Refining a nanobody against a nucleoside phosphorylase

The target is pyrimidine/purine nucleoside phosphorylase from Nitrosomonadales: MSQFDNVSVVKKANVFFDGKCVSHSVLFPDGTRKTVGVIMPGSQLTFNIDAPELMEITSGTCQVKIAGDTAAKTYTAGMQFNVAANSSFEIHAQDAVNYVCSFG

The starting nanobody, numbered straight along its chain: QVQLAESGGGLVQPGGSLRLSCSASGGIFSDYIIGWYRQAPGKQRELVASIDAGGSGDTNYADSVKGRFTISRDNVEKRVYLEMNNLKPEDTAVYYCNAEGPFVEYWGQGTQVTVSS

Predicted complex (target, then binder):
Amino acid sequence: MSQFDNVSVVKKANVFFDGKCVSHSVLFPDGTRKTVGVIMPGSQLTFNIDAPELMEITSGTCQVKIAGDTAAKTYTAGMQFNVAANSSFEIHAQDAVNYVCSFG
Amino acid sequence: QVQLAESGGGLVQPGGSLRLSCSASGGIFSDYIIGWYRQAPGKQRELVASIDAGGSGDTNYADSVKGRFTISRDNVEKRVYLEMNNLKPEDTAVYYCNAEGPFVEYWGQGTQVTVSS
């Protein structure tokens, strides 16, 4: 079972896109932050990015098209992708897609 | 790309009221958490109030403004407002509108609020 140990979780969820994307901030002892979130089934969303990030898919199936790519790719649990600063990606969630986002 | 514009700042006496407005060009407030932040000279920028992007829009307030300030959304005008009542000198600051997405933030240019007798 994959888990974070010795972290603080912000109790109030971050709710975006009229409830289609929901996350919690996770605060690490070294001062870094990640988010753990869910994109609801059937969502078709575009995410704009200001800082570089790593997206790890932990559950579900989605198609992701990163800005500049010619085609979307399918992602499932255990797969990940990087998005450069000041970029974007489109995602289509076939079912409930769980993710971890790391910044930097 | 969301661009934010604040309005409604000004000079007001203690005990007075102001209404700040935030509008977005090219954007939909319902996609983003919208917040009001303020920064007084020599202090860090602090959250004043926010309204999330879920159903009825849950709100959050800094303790220093609870009961005096109200954040609201107007879907017809596509604006978010901060109603500020019973203003105090310590509320003097530049007030900024913020739109927070999962992986991006947008900031307005700020509007000055000065509470002085």

Every structure and outcome here comes from computation, and no affinity has been measured.

The first round changes the binder by Ser30→Asn/Phe103→Tyr, which is predicted to leave it a far poorer binder than its parent, the starting design. Ser30 in CDR1 only grazes target Phe17 and Asp18, but Phe103 in CDR3 nestles among largely hydrophobic target residues, including Phe47, Ile49, Met55, Phe89 and Tyr99. The variant has no reliable binding pose. A hydroxyl may be hard to bury there, though either change could be responsible.

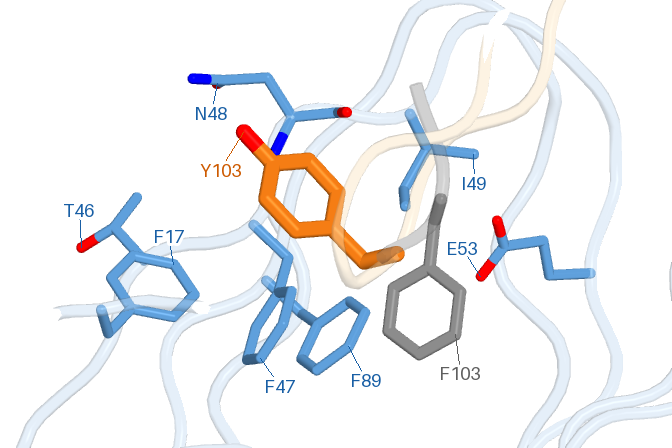
Phe103→Tyr near target Phe47, Ile49, Glu53 and Phe89, with the old side chain gray, the new one orange and target residues blue. In every panel, a dashed line is a polar contact in that particular model; the description keeps to bonds found in a majority of the models.

As a variant of the same parent, Val104→Ser/Glu105→Lys in CDR3 is a weaker binder in the model. Val104 rests against target Asn48 and Asp50, whereas serine hydrogen-bonds to the Asn48 backbone and loses Asp50. Lys105 keeps the backbone hydrogen bond to Asp50, and contacts in CDR2 rearrange. The new bond apparently cannot offset the lost packing or the charge reversal, and the pair is dropped.

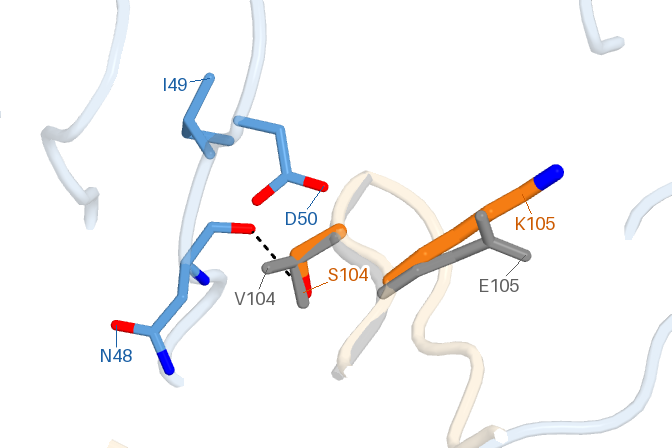
Val104→Ser/Glu105→Lys beside target Asn48, Ile49 and Asp50.

Next comes Asn98→Ser/Phe103→Met, and the prediction is a better binder. Neither residue at CDR3 position 98 holds a contact. Methionine keeps target Phe47, Met55, Tyr99 and Cys101, a subset of the ring's partners, and the nanobody shifts. Its framework Tyr37, Gln44 and Leu47 now reach target Leu27, Pro29 and Val10, while its Asp31 lets go of target Phe17. A flexible hydrophobic side chain may permit this new seating, although Ser98 could contribute. The pair becomes the parent.

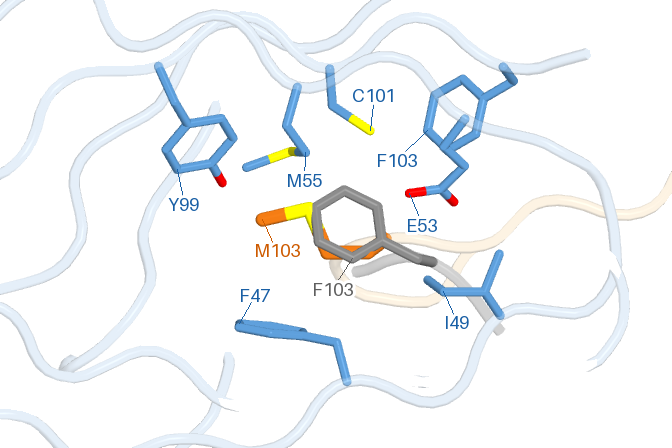
Phe103→Met among target Phe47, Met55, Tyr99 and Cys101.

With Asp52→Tyr in CDR2, predicted affinity is essentially unaltered. The aspartate forms a salt bridge with target Lys12. Tyrosine instead lies against Lys12 and Ala13 and hydrogen-bonds to their backbone, while binder Asp58 takes over the bridge. It looks like an even trade, and the parent keeps Asp52.

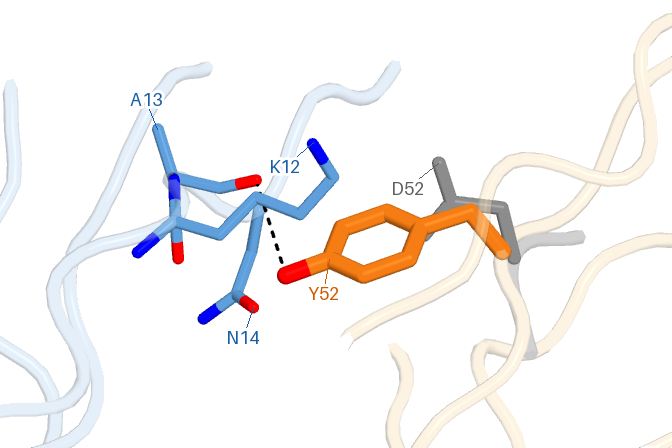
Asp52→Tyr next to target Lys12, Ala13 and Asn14.

Asp31→Asn/Glu105→Leu appears highly detrimental to modelled binding. In the parent, Asp31 of CDR1 just brushes target Phe16, whereas Glu105 forms a salt bridge with target Arg33 and leans on the target's own Phe103. No convincing pose emerges for the variant. Leucine cannot pair with arginine, a plausible cause, but the two changes are not separated.

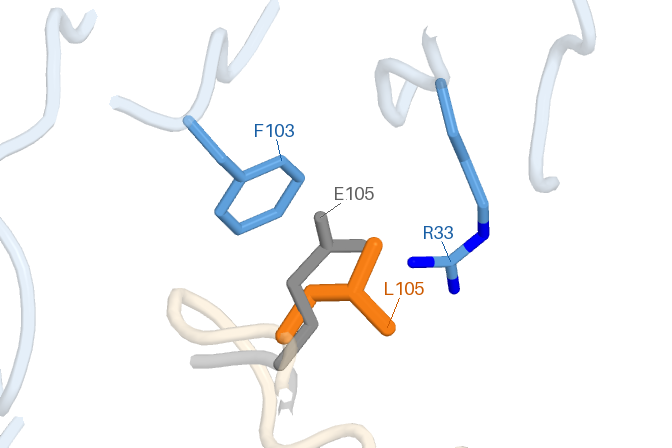
Glu105→Leu near target Arg33 and Phe103.

For the Asp31→Asn/Asp58→Trp variant, the interface is expected to bind far worse. Both aspartates make only glancing contact, Asp31 with target Phe16 and Asp58 of CDR2 with target Lys12, yet the model cannot place the variant with confidence. Swapping a negative charge for a bulky ring beside a lysine could be costly. So could Asn31, which this round shares with the previous one.

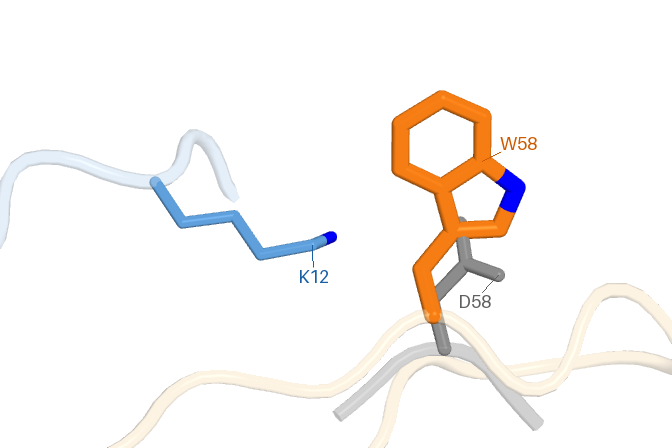
Asp58→Trp beside target Lys12.

Against the parent, Asp52→Ser is predicted to give a poorer binder. The salt bridge to target Lys12 again passes to binder Asp58, but serine, unlike tyrosine, makes no lasting contact of its own. Position 52 seems to need either a charge or enough reach to engage the target, so Asp52 stays.

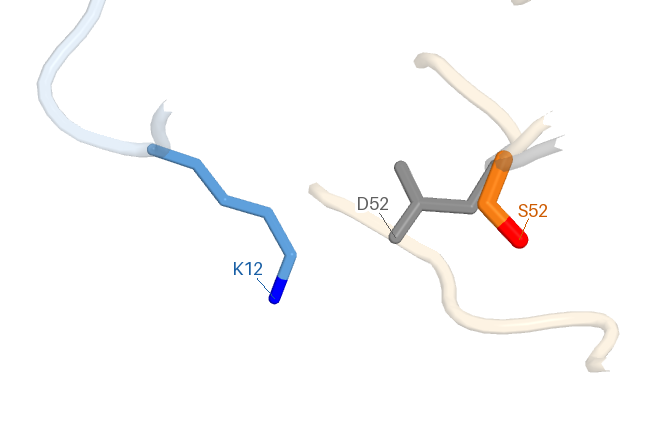
Asp52→Ser beside target Lys12.

Ile28→Thr/Val104→Ile comes out as a stronger binder in the calculation. Position 28 in CDR1 has no steady contact before or after. Val104 only skims target Asp50 and Phe103, while isoleucine, longer by one carbon, settles against Asp50. That closer fit is the visible explanation, though Thr28 may help indirectly. Both changes pass into the new parent.

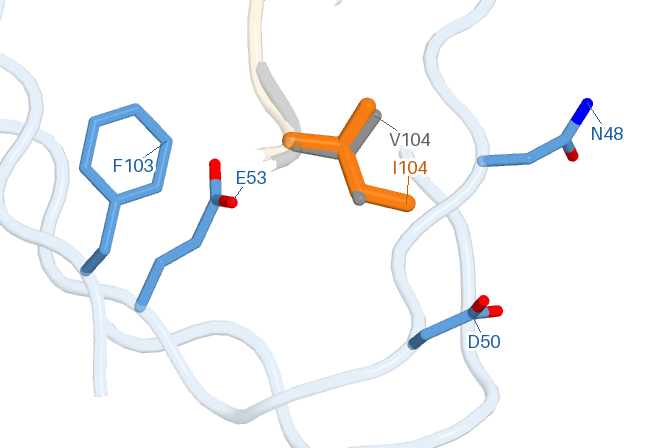
Val104→Ile near target Asn48, Asp50, Glu53 and Phe103.

The forecast for Ile33→Val/Tyr106→Phe is a much worse binder. Ile33 in CDR1 spans target Asn14 and Phe16, and the shorter valine reaches only Phe16. Tyr106 in CDR3 both presses on target Asp50 and hydrogen-bonds to it, and phenylalanine keeps the packing without the bond. Each small trim removes an interaction, so both may share in the loss.

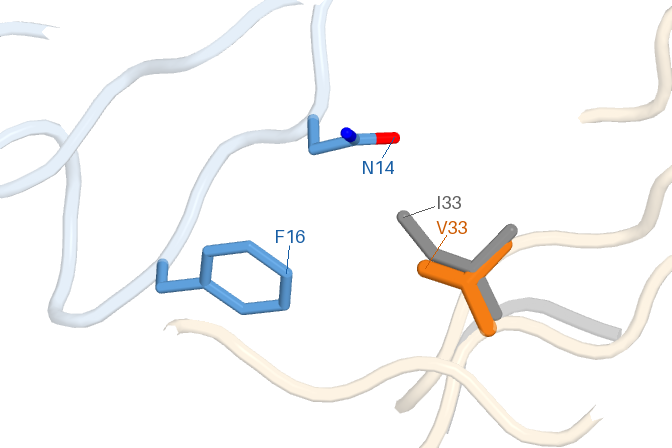
Ile33→Val against target Asn14 and Phe16.

With Gly101→Leu/Met103→Phe, computed affinity is severely compromised. Gly101 in CDR3 lightly touches target Phe16, and Met103 sits among target Phe47, Met55, Tyr99 and Cys101. The variant finds no dependable pose. Leucine may crowd the loop or restrict a backbone that needs glycine. Phenylalanine was accommodated in the starting design, but may not suit the shifted pose.

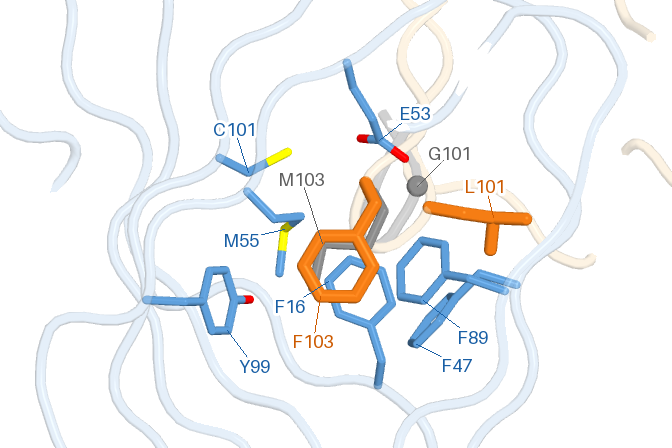
Met103→Phe/Gly101→Leu near target Phe16, Phe47, Met55 and Tyr99.

Gly101→Asp/Ile104→Leu appears very harmful to predicted binding. The parent's light touch on target Phe16 and its packing on target Asp50 give way to an uncertain pose. Aspartate brings a charge near an aromatic ring, and leucine moves the branch point of a side chain that already fits. Either could unsettle CDR3.

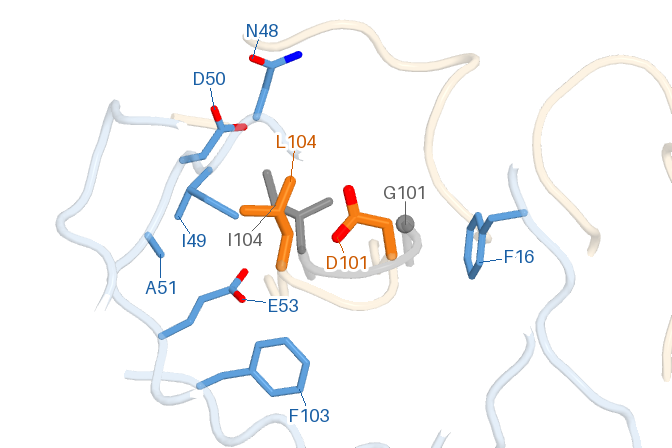
Ile104→Leu/Gly101→Asp near target Phe16, Ile49 and Asp50.

For Met103→Asn/Ile104→Leu, the modelled interface binds far worse. Here too there is no trustworthy pose. Asparagine is short and polar, an unlikely substitute for methionine against target Phe47 and Met55. Leu104, replacing the isoleucine on target Asp50, also features in the previous round, so it may carry some of the cost.

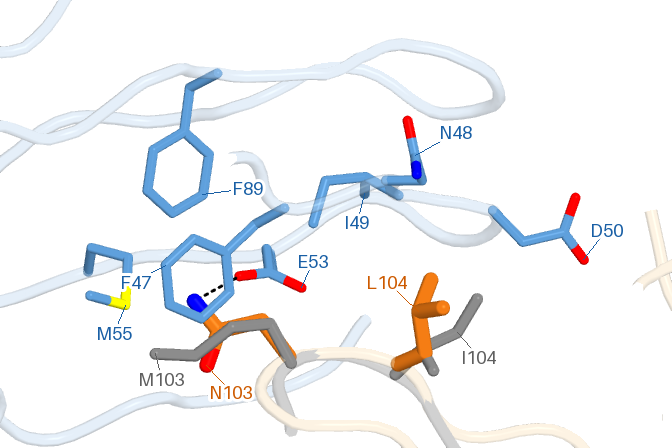
Met103→Asn/Ile104→Leu near target Phe47, Ile49, Asp50 and Met55.

Set against the parent, Ile34→Met/Met103→Phe is predicted to make a far poorer binder. Ile34 in CDR1 has no regular contact with the target, while Met103 fills its hydrophobic site, and the variant cannot be placed reliably. Restoring phenylalanine has now gone badly with two different partners, which suggests that this parent prefers methionine. Met34 could also disturb the nanobody's own fold.

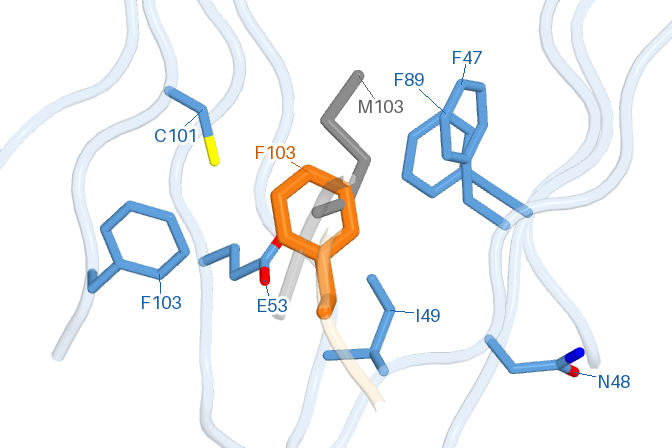
Met103→Phe among target Phe47, Ile49, Phe89 and Cys101.

As a single change, Asp58→Gly yields a weaker binder in the model. The aspartate only grazes target Lys12, and glycine makes no steady contact. So small a contact hardly explains the drop, but charge attracts over a distance and glycine may loosen CDR2. The parent retains Asp58.

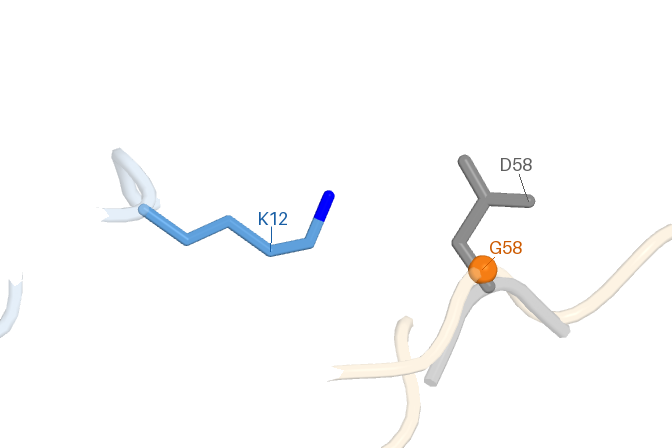
Asp58→Gly beside target Lys12.

The call on Glu100→Ile in CDR3 is probably a better binder, by prediction. Glutamate both lies against target Arg33 and forms a salt bridge with it, and isoleucine keeps only the packing. Around it, binder Ser98 gains a hydrogen bond to Arg33 and binder Glu105 packs against the same residue, while binder Leu47 loses target Val10. With Glu105 available to pair with the arginine, a nonpolar neighbor may serve better than another acid. This variant becomes the parent.

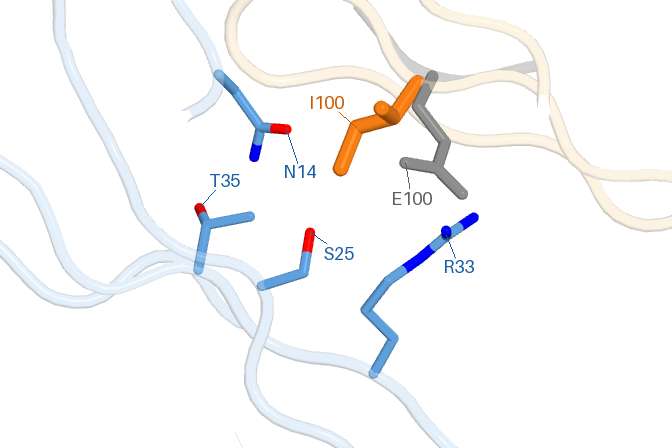
Glu100→Ile near target Asn14, Ser25, Arg33 and Thr35.

With Ile33→Met/Ser98→Arg, expected affinity falls sharply. The changes replace the isoleucine resting on target Asn14 and Phe16 and the serine bonded to target Arg33, and no credible pose remains. A large positive side chain facing Arg33 would plausibly be repelled, and methionine may fit less snugly than isoleucine. Neither is kept.

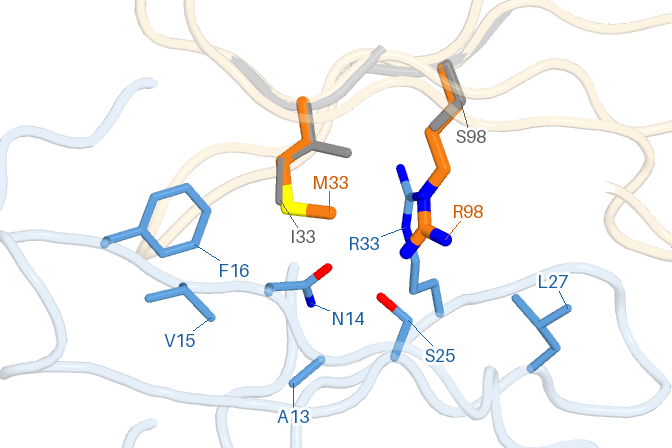
Ile33→Met/Ser98→Arg laid onto the parent's pose, near target Asn14, Phe16, Leu27 and Arg33.

The best design overall carries Ile28→Thr/Asn98→Ser/Glu100→Ile/Phe103→Met/Val104→Ile. It is predicted to bind far better than the start, with a confidently modelled interface.

Its sequence is: QVQLAESGGGLVQPGGSLRLSCSASGGTFSDYIIGWYRQAPGKQRELVASIDAGGSGDTNYADSVKGRFTISRDNVEKRVYLEMNNLKPEDTAVYYCSAIGPMIEYWGQGTQVTVSS

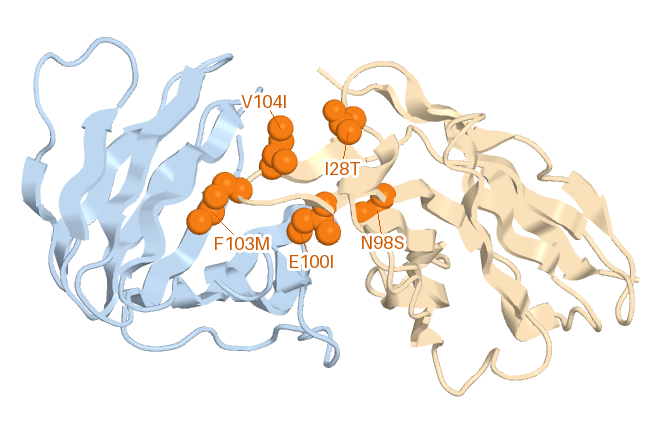
The whole final complex, with the target pale blue, the binder pale orange and side chains that differ from the start as orange spheres.

What the predictions favor against this target is a hydrophobic CDR3 tip with well-placed polar residues around it. Binder Pro102 rests on target Phe16, Phe17 and Phe47, and flexible Met103 lies against target Phe47, Met55, Tyr99 and Cys101. Binder Ile104 covers target Ile49 and Asp50, with Tyr106 adding a hydrogen bond to Asp50. Target Arg33 is best met by a mixture: small, polar Ser98, nonpolar Ile100, acidic Glu105 and framework Trp107. Beyond CDR3, the models favor Ile33 against target Asn14 and Phe16, and acids at binder positions 52 and 58, both bridging to target Lys12, although tyrosine does about as well at 52. Framework Tyr37 and Gln44 extend the interface to target Leu27 and Pro29.

The clearest things to avoid, each predicted to weaken binding on its own, are serine at binder position 52 and glycine at 58. Other warnings come from paired changes and are less certain. The predictions disfavor polar residues at 103 or a return to phenylalanine there, replacing Gly101, serine or leucine at 104, resizing Ile33, and losing the acid at 105 or the hydroxyl at 106. They also argue against asparagine at 31 and a positive charge at 98, facing the target's Arg33.